Side-chain swaps in a minibinder against an Lcl C-terminal domain-containing protein

The target is a bacterial Lcl C-terminal domain-containing protein.

Target sequence: MANSAECAYKDNSDGTVSDSENDLQWSMRDSRQELGKWLNWDEASAYVKACNEQGYLGYNDWRLPTKSEVRSLFKNKEAYETIFLDLHQKKKRKVSNYQAGGESSFWTSETRYDSYAWKSYYPTGKEICVDQTVSTTGTSARLVRDL

Starting binder sequence: QRSLEELRAELRRLQLEAQAAGMATPAIVARIMRVKEEMEAQGVKVEAEFDPKDRKLQAFEDFAQQLQTALVEHEQ

In silico complex, binder last:
């Protein structure tokens, strides 16, 4: 069988992307792409709840990823950029993927001191621990669920 | 010298003030530079750099977030 390293992620054609190596399923679009705005961590948590209540993409068990899961998302950067970047948004307006989503920092489920949360920066994977209510610029939620 | 807990609180206040002002005012910049100095004086490893003449909100927020992260990492 051919090695699928060049396609580490599978586009399910339903708005989700599978990573069977890590037993994860990701939303193809992030919260910036869905809502048109950046979120702080509290708002990202509310977004998860809303998506689950509405059955987003046919599922009700979405969550924010852990730091380790975001690291796994970015370890094959070329595959990530091929599958997750929304080139159509770039063509419609003079905006980067950052402004339209896809190249944003991502909130994780991991917290500190009741009031801080970890996020991970695309494209380097640098992990930043910041206030849950004051840090919004360039950060979105990309949802994940267990397979 | 302020405790690390008080420095964390000051970083939160500075971020809120800068967001409300839409920029890093000279007073806000002076205050965050003092926070960095007090963190370093207490042994916190700070690799972040900031140009005190830069007034852009995003540059300030990036710096403030790096200081917050340094405080968290110092306690681990």
């Amino acid at each position: 069988m051919a090695n699928s390293a060049e396609c580490a992620y599978k586009d399910n054609s339903d708005g989700t992307v599978s990573d069977s190596e890590n037993d994860l399923q990701w939303s193809m679009r992030d919260s910036r792409q869905e809502l048109g705005k950046w979120l702080n961590w509290d708002e990202a948590s509310a977004y998860v709840k809303a998506c689950n209540e509405q059955g987003y993409l046919g599922y009700n068990d979405w969550r924010l990823p852990t730091k380790s899961e975001v690291r796994s998302l970015f370890k094959n950067k070329e595959a990530y950029e091929t599958i997750f970047l929304d080139l159509h948004q770039k063509k419609k307006r003079k905006v980067s993927n950052y402004q339209a989503g896809g190249e944003s920092s991502f909130w994780t489920s991991e917290t500190r001191y009741d009031s801080y949360a970890w996020k991970s920066y695309y494209p380097t994977g640098k992990e930043i621990c910041v206030d849950q209510t004051v840090s919004t610029t360039g950060t979105s939620a990309r949802l994940v669920r267990d397979l | 010298q302020r405790s690390l807990e008080e420095l964390r609180a000051e970083l939160r206040r500075l971020q809120l003030e800068a967001q409300a002002a839409g920029m890093a005012t000279p007073a806000i910049v002076a205050r965050i530079m003092r926070v960095k100095e007090e963190m370093e004086a207490q042994g916190v490893k700070v690799e972040a750099e900031f140009d005190p003449k830069d007034r852009k909100l995003q540059a300030f927020e990036d710096f403030a977030q790096q200081l917050q992260t340094a405080l968290v990492e110092h306690e681990q």

All structures and changes in binding described here are computational predictions, not measurements.

1. The starting binder is the first parent. Q19W replaces a helix 1 glutamine that hydrogen-bonds to the backbone of target V134. Given this swap, the variant is expected to fall short of the parent in binding. It has no reliable pose, but tryptophan may be too bulky to preserve that bond.

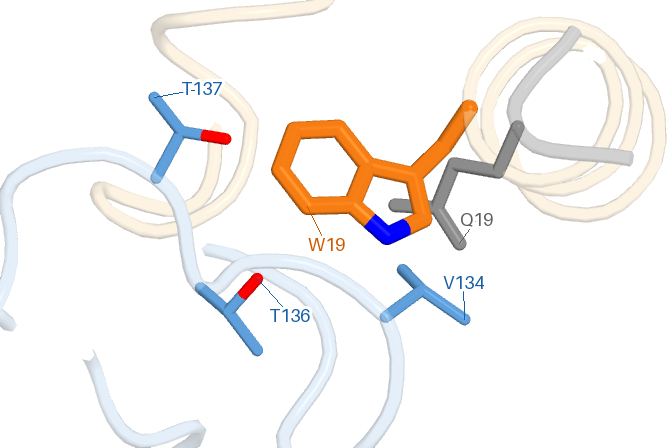
Q19W laid onto the parent's pose, with the old side chain gray, the new one orange, and target V134, T136 and T137 blue. Only one of the repeated predictions is pictured each time, with dashes for its possible hydrogen bonds; the description keeps to bonds found in a majority of the models.

2. R8W changes a helix 1 arginine lying against target Y116. With this swap, predicted affinity decreases. The binder's placement becomes uncertain, and a rigid ring may fit here less easily than a flexible chain.

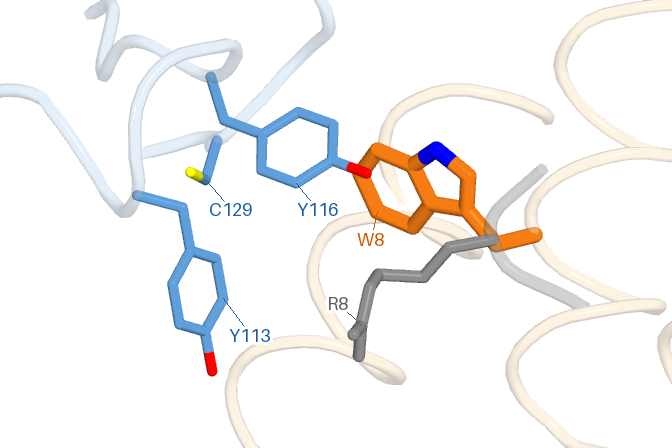
R8W beside target Y113, Y116 and C129.

3. V72N alters a helix 3 valine nestled among target R112, Y116 and C129. The predicted outcome for binding is a steep decline. No dependable pose emerges; a polar amide probably pays heavily for shedding water in this niche.

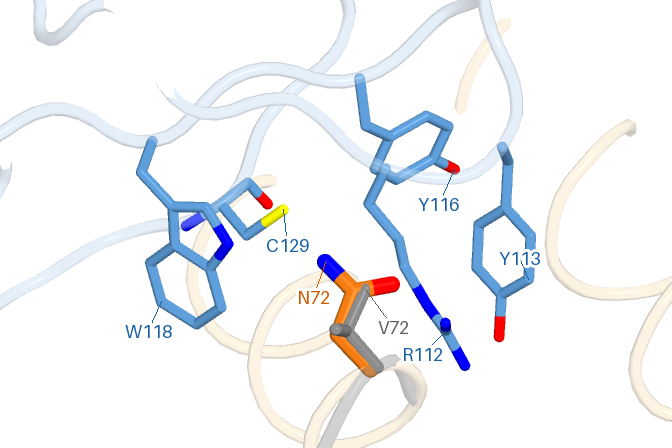
V72N on the parent's pose, among target R112, Y113, Y116, W118 and C129.

4. L16E/Q68A replaces a helix 1 leucine touching target V134 and a helix 3 glutamine touching target Y116. Modelled binding strength seems about level with the parent, which is retained. E16 only grazes V134, A68 still meets Y116, and binder V72 gains target Y113. Either both swaps are tolerable here or their effects offset.

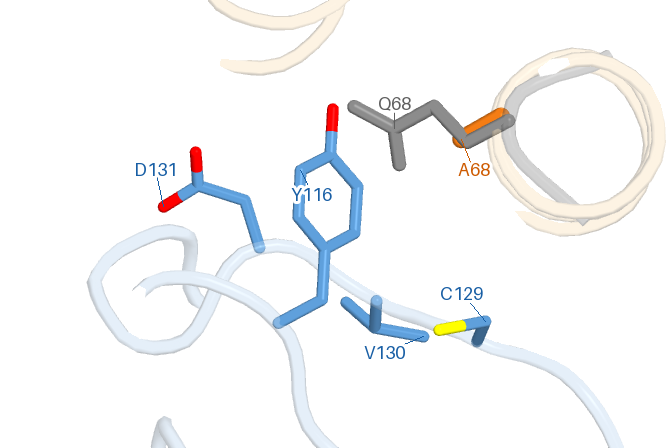
Q68A beside target Y116, C129, V130 and D131.

5. R8I/E75Y removes the arginine on target Y116 and a helix 3 glutamate hydrogen-bonded to target Y113. Given both swaps, the variant is expected to bind less well than the parent. Its pose is unresolved, and neither swap can be singled out.

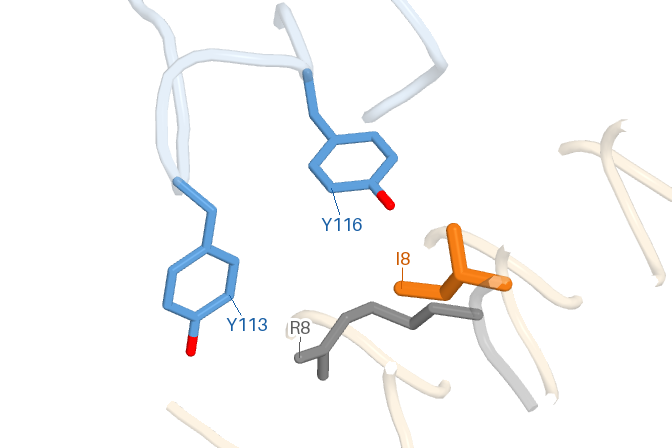
R8I beside target Y113 and Y116.

6. Q68Y puts an aromatic ring in place of the glutamine resting on target Y116. In this event, affinity is predicted to fall. There is no trustworthy pose, but since alanine appears tolerable in variant 4, crowding is a plausible cause.

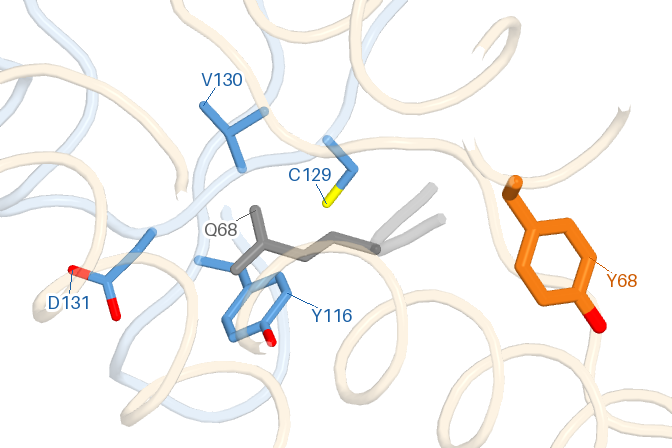
Q68Y on the parent's pose, near target Y116, C129, V130 and D131.

7. Q15L makes a helix 1 residue that leans on target V134 nonpolar. The computed outcome for binding is an improvement, and this variant becomes the parent. L15 holds no persistent target contact, while binder V72 picks up target Y113. That contact also appears in variant 4 without benefit, so the gain remains unexplained.

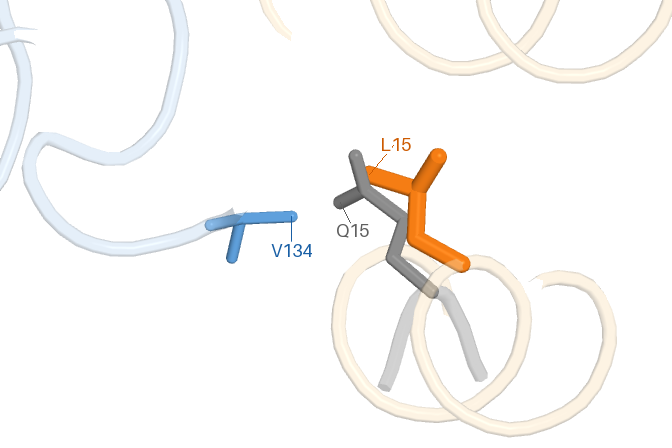
Q15L beside target V134.

8. Q65E charges a helix 3 residue that hydrogen-bonds to target K119 and touches target V130. Predicted binding strength is higher than for the parent, and the swap is carried forward. E65 forms a salt bridge with K119, keeps V130 and adds target T136. Glutamate probably helps by offering the lysine an opposite charge in nearly the same shape.

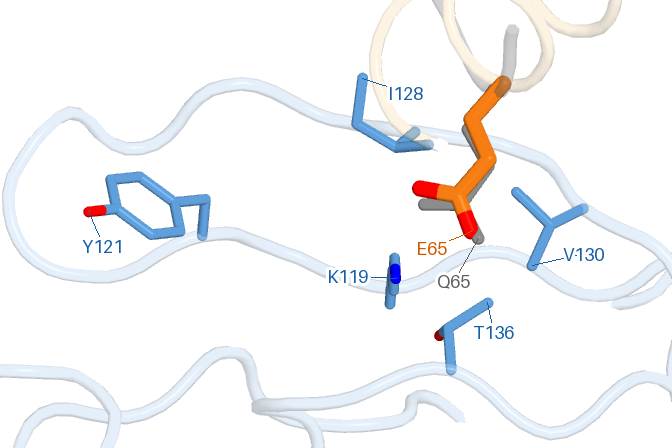
Q65E among target K119, Y121, I128, V130 and T136.

9. R12K shortens a helix 1 side chain that lies against target D131, forms a salt bridge with it and hydrogen-bonds to target T133. Given this swap, the variant is expected to fall far short of the parent in binding. No clear pose results. Keeping the positive charge is apparently not enough in this parent.

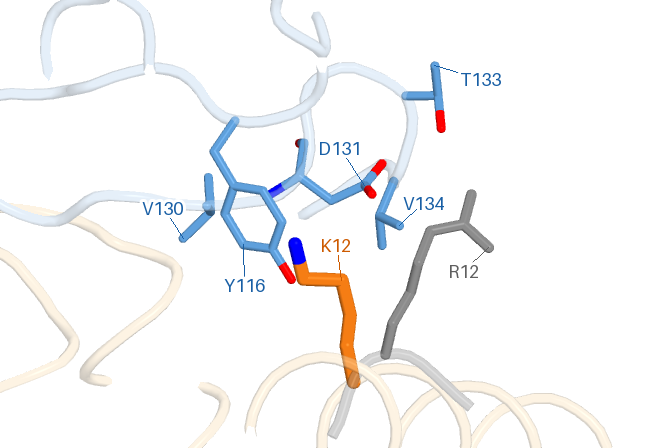
R12K on the parent's pose, near target Y116, V130, D131, T133 and V134.

10. E65G strips away the side chain that pairs with target K119 and touches target V130 and T136. With glycine here, affinity is predicted to drop sharply. The pose is uncertain, but lost charge pairing, lost packing and a looser helix could all contribute.

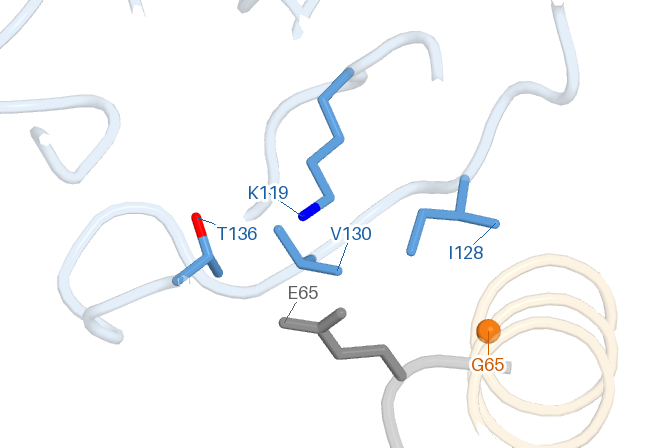
E65G beside target K119, I128, V130 and T136.

11. T69I changes a helix 3 threonine that contacts target W118 and I128 and hydrogen-bonds to the backbone of target C129. The modelled outcome for binding is a large decline. The binder cannot be placed reliably. Isoleucine is larger and lacks a hydroxyl, so it probably forfeits the bond to the target strand.

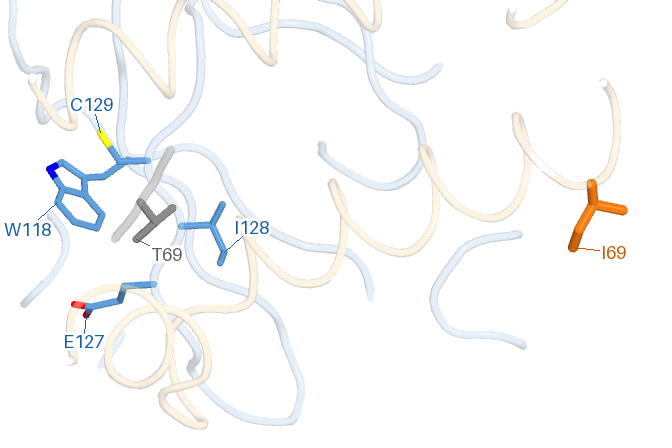
T69I on the parent's pose, near target W118, E127, I128 and C129.

12. R12K/L15Q replaces the arginine bonded to target D131 and T133, and returns the leucine skimming target V134 to glutamine. Predicted binding strength is far higher than for the parent, and both swaps are carried forward. K12 keeps the arginine's contacts, and both K12 and Q15 rest on V134. On helix 3, Q68 gains target V130 and a hydrogen bond to the D131 backbone, while the backbone of binder L71 bonds to target Y113. Variant 9 differs only at position 15, so lysine appears to need glutamine beside it, one helical turn away. Whether lysine itself adds anything is unclear, since L15Q is not tried alone.

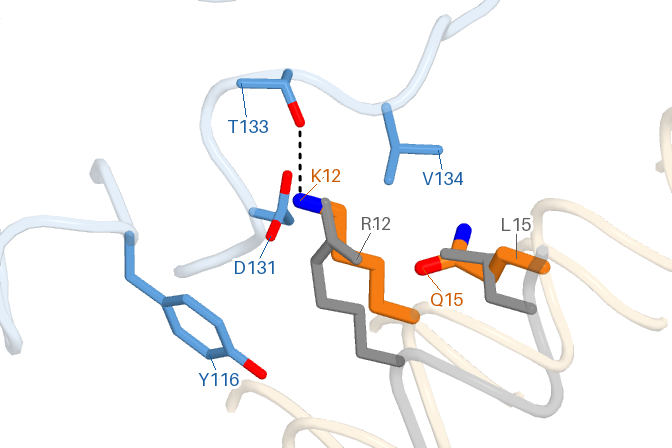
R12K/L15Q beside target Y116, D131, T133 and V134.

13. V72T exchanges a methyl for a hydroxyl on the valine now surrounded by target R112, Y113, Y116, W118 and C129. Given this swap, the variant is expected to bind far more weakly than the parent. T72 keeps only R112 and C129, and binder R8 and Q68 also lose packing. As with asparagine, polarity seems ill suited to this largely aromatic niche, even at valine's size.

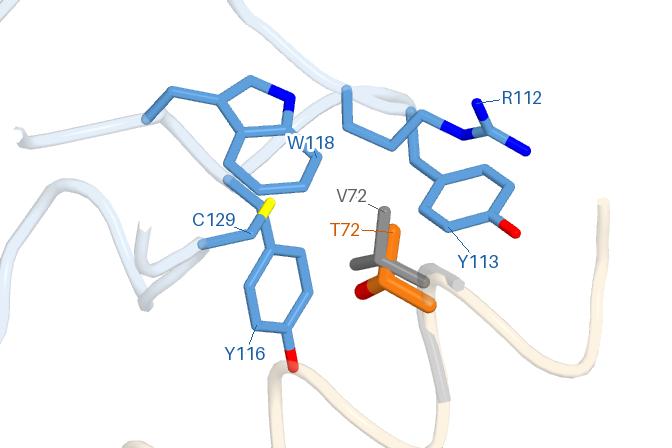
V72T among target R112, Y113, Y116, W118 and C129.

14. Q68I replaces a glutamine that now touches target Y116 and V130 and hydrogen-bonds to Y116 and the target D131 backbone. In this event, predicted affinity decreases greatly. I68 retains only packing against Y116, and binder L71 and E75 each lose a contact with target Y113. The amide's hydrogen bonds probably matter in this parent.

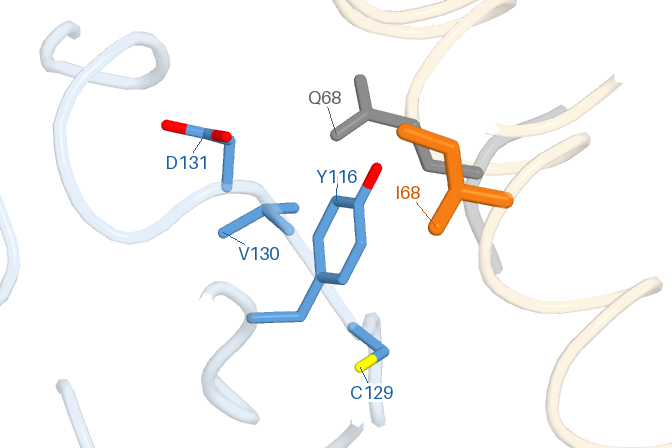
Q68I beside target Y116, C129, V130 and D131.

15. K12E reverses the charge of the residue that pairs with target D131 and contacts target T133 and V134. The computed outcome for binding is a severe decline. E12 sits near the like charge of D131, and binder Q15 loses V134. Repulsion likely shifts the interface, and new hydrogen bonds from binder E61 and D62 to target T137 and Y121 do not compensate.

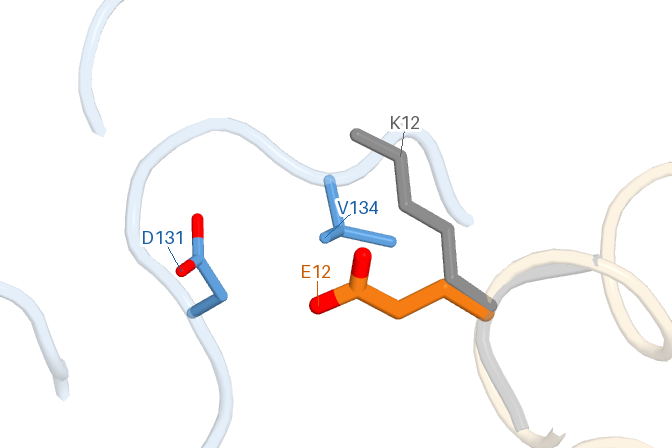
K12E near target D131 and V134, with the parent laid onto the variant's pose.

16. V29I/Q68E alters a helix 2 valine with no lasting target contact and the glutamine engaging target Y116, V130 and D131. Given the pair, the variant is expected to trail the parent in binding by a wide margin. I29 remains unengaged, E68 keeps only V130, and binder R8 leaves target Y113 and Y116. Q68E is the likelier cause, though it is not isolated: a carboxylate cannot donate hydrogen bonds and may be repelled by D131.

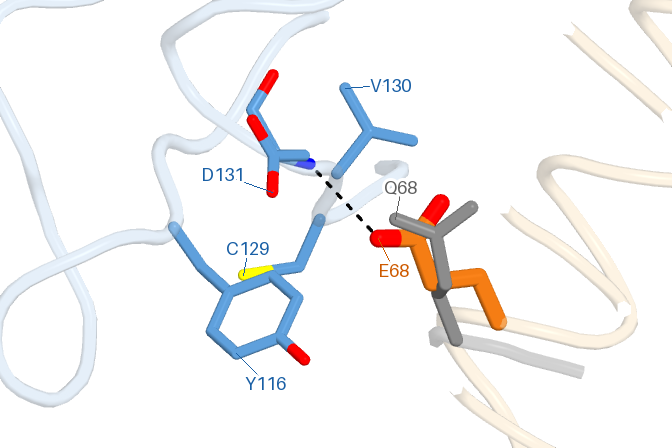
Q68E beside target Y116, C129, V130 and D131.

17. E75R replaces a glutamate that lies against target Y113 and hydrogen-bonds to it, while its backbone bonds to target R112. With this swap, affinity is predicted to fall steeply. No convincing pose is found. Arginine may lose the tyrosine bond and bring unwelcome positive charge near R112.

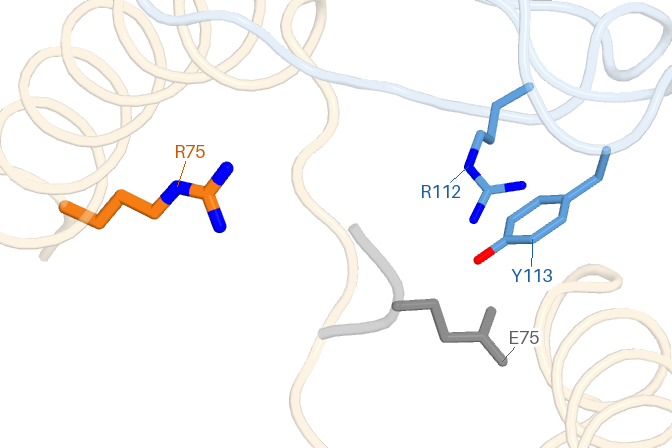
E75R on the parent's pose, near target R112 and Y113.

18. Q15R/E61I changes the glutamine on target V134 and a helix 3 glutamate that just brushes target S135. The predicted outcome for binding is a large decline. R15 forms a salt bridge with target D131, binder K12 loses its packing there, and I61 scarcely reaches target T136. The two cations may compete for one aspartate, although the swaps' effects cannot be separated.

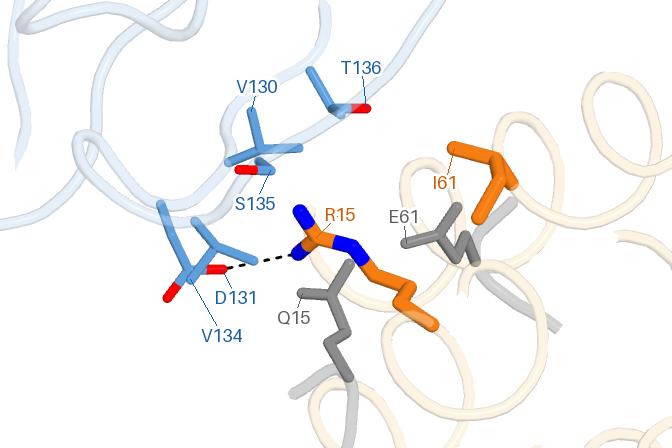
Q15R/E61I near target V130, D131, V134, S135 and T136.

19. R8W is made in the current parent, where the arginine lies across target Y113 and Y116. Modelled binding strength seems far lower than for the parent. W8 touches only Y116, and binder Q68 loses its packing and its bond to the target D131 backbone. The bulky ring plausibly disturbs its neighbour on helix 3.

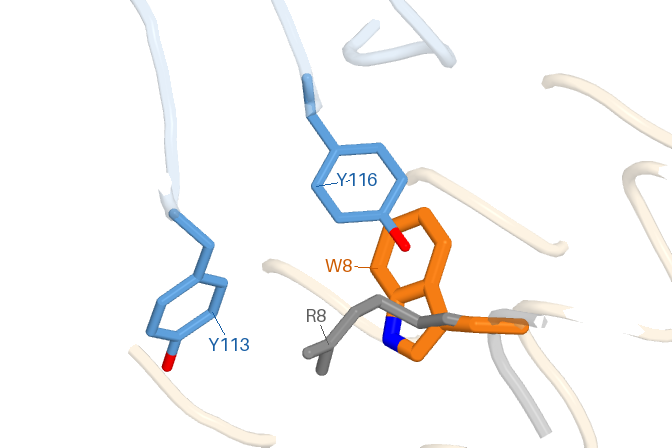
R8W beside target Y113 and Y116.

The best design overall is variant 12, which differs from the start by R12K/Q65E. It is predicted to bind far better than the start, and its interface is modelled with confidence.

Final binder sequence: QRSLEELRAELKRLQLEAQAAGMATPAIVARIMRVKEEMEAQGVKVEAEFDPKDRKLQAFEDFAEQLQTALVEHEQ

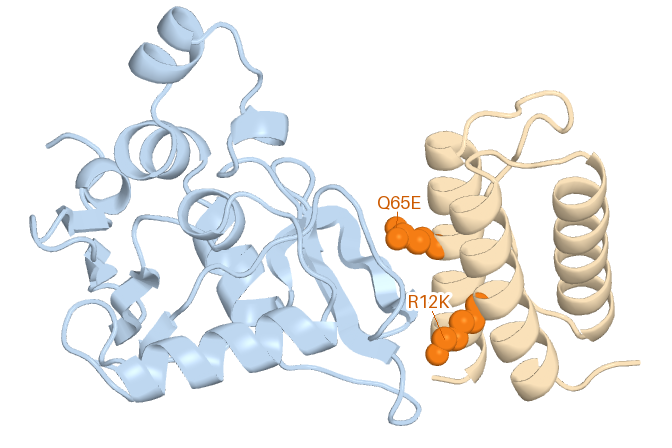
The final complex, with the target pale blue, the binder pale orange, and the side chains changed by R12K/Q65E as orange spheres.

The predictions favor a binder that meets this target with helices 1 and 3. On helix 3, they favor nonpolar V72 among target Y113, Y116 and W118, and acidic E65 opposite target K119. Hydrogen bonds flank these contacts: binder T69 to the target C129 backbone, binder Q68 to target Y116 and the D131 backbone, and binder E75 to target Y113.

On helix 1, they favor flexible R8 against the target tyrosines, Q19 beside the backbone of the target's V134–S135 loop, and a cation at position 12 facing target D131. Positions 12 and 15 are best chosen together, since leucine at 15 is preferred beside arginine, but glutamine beside lysine.

The predictions argue against polarity at binder position 72, aromatic bulk at 8, 19 or 68, and charge reversal at 12 or 75. They also disfavor removing the side chain at 65, the hydroxyl at 69, or the amide at 68 once its hydrogen bonds have formed.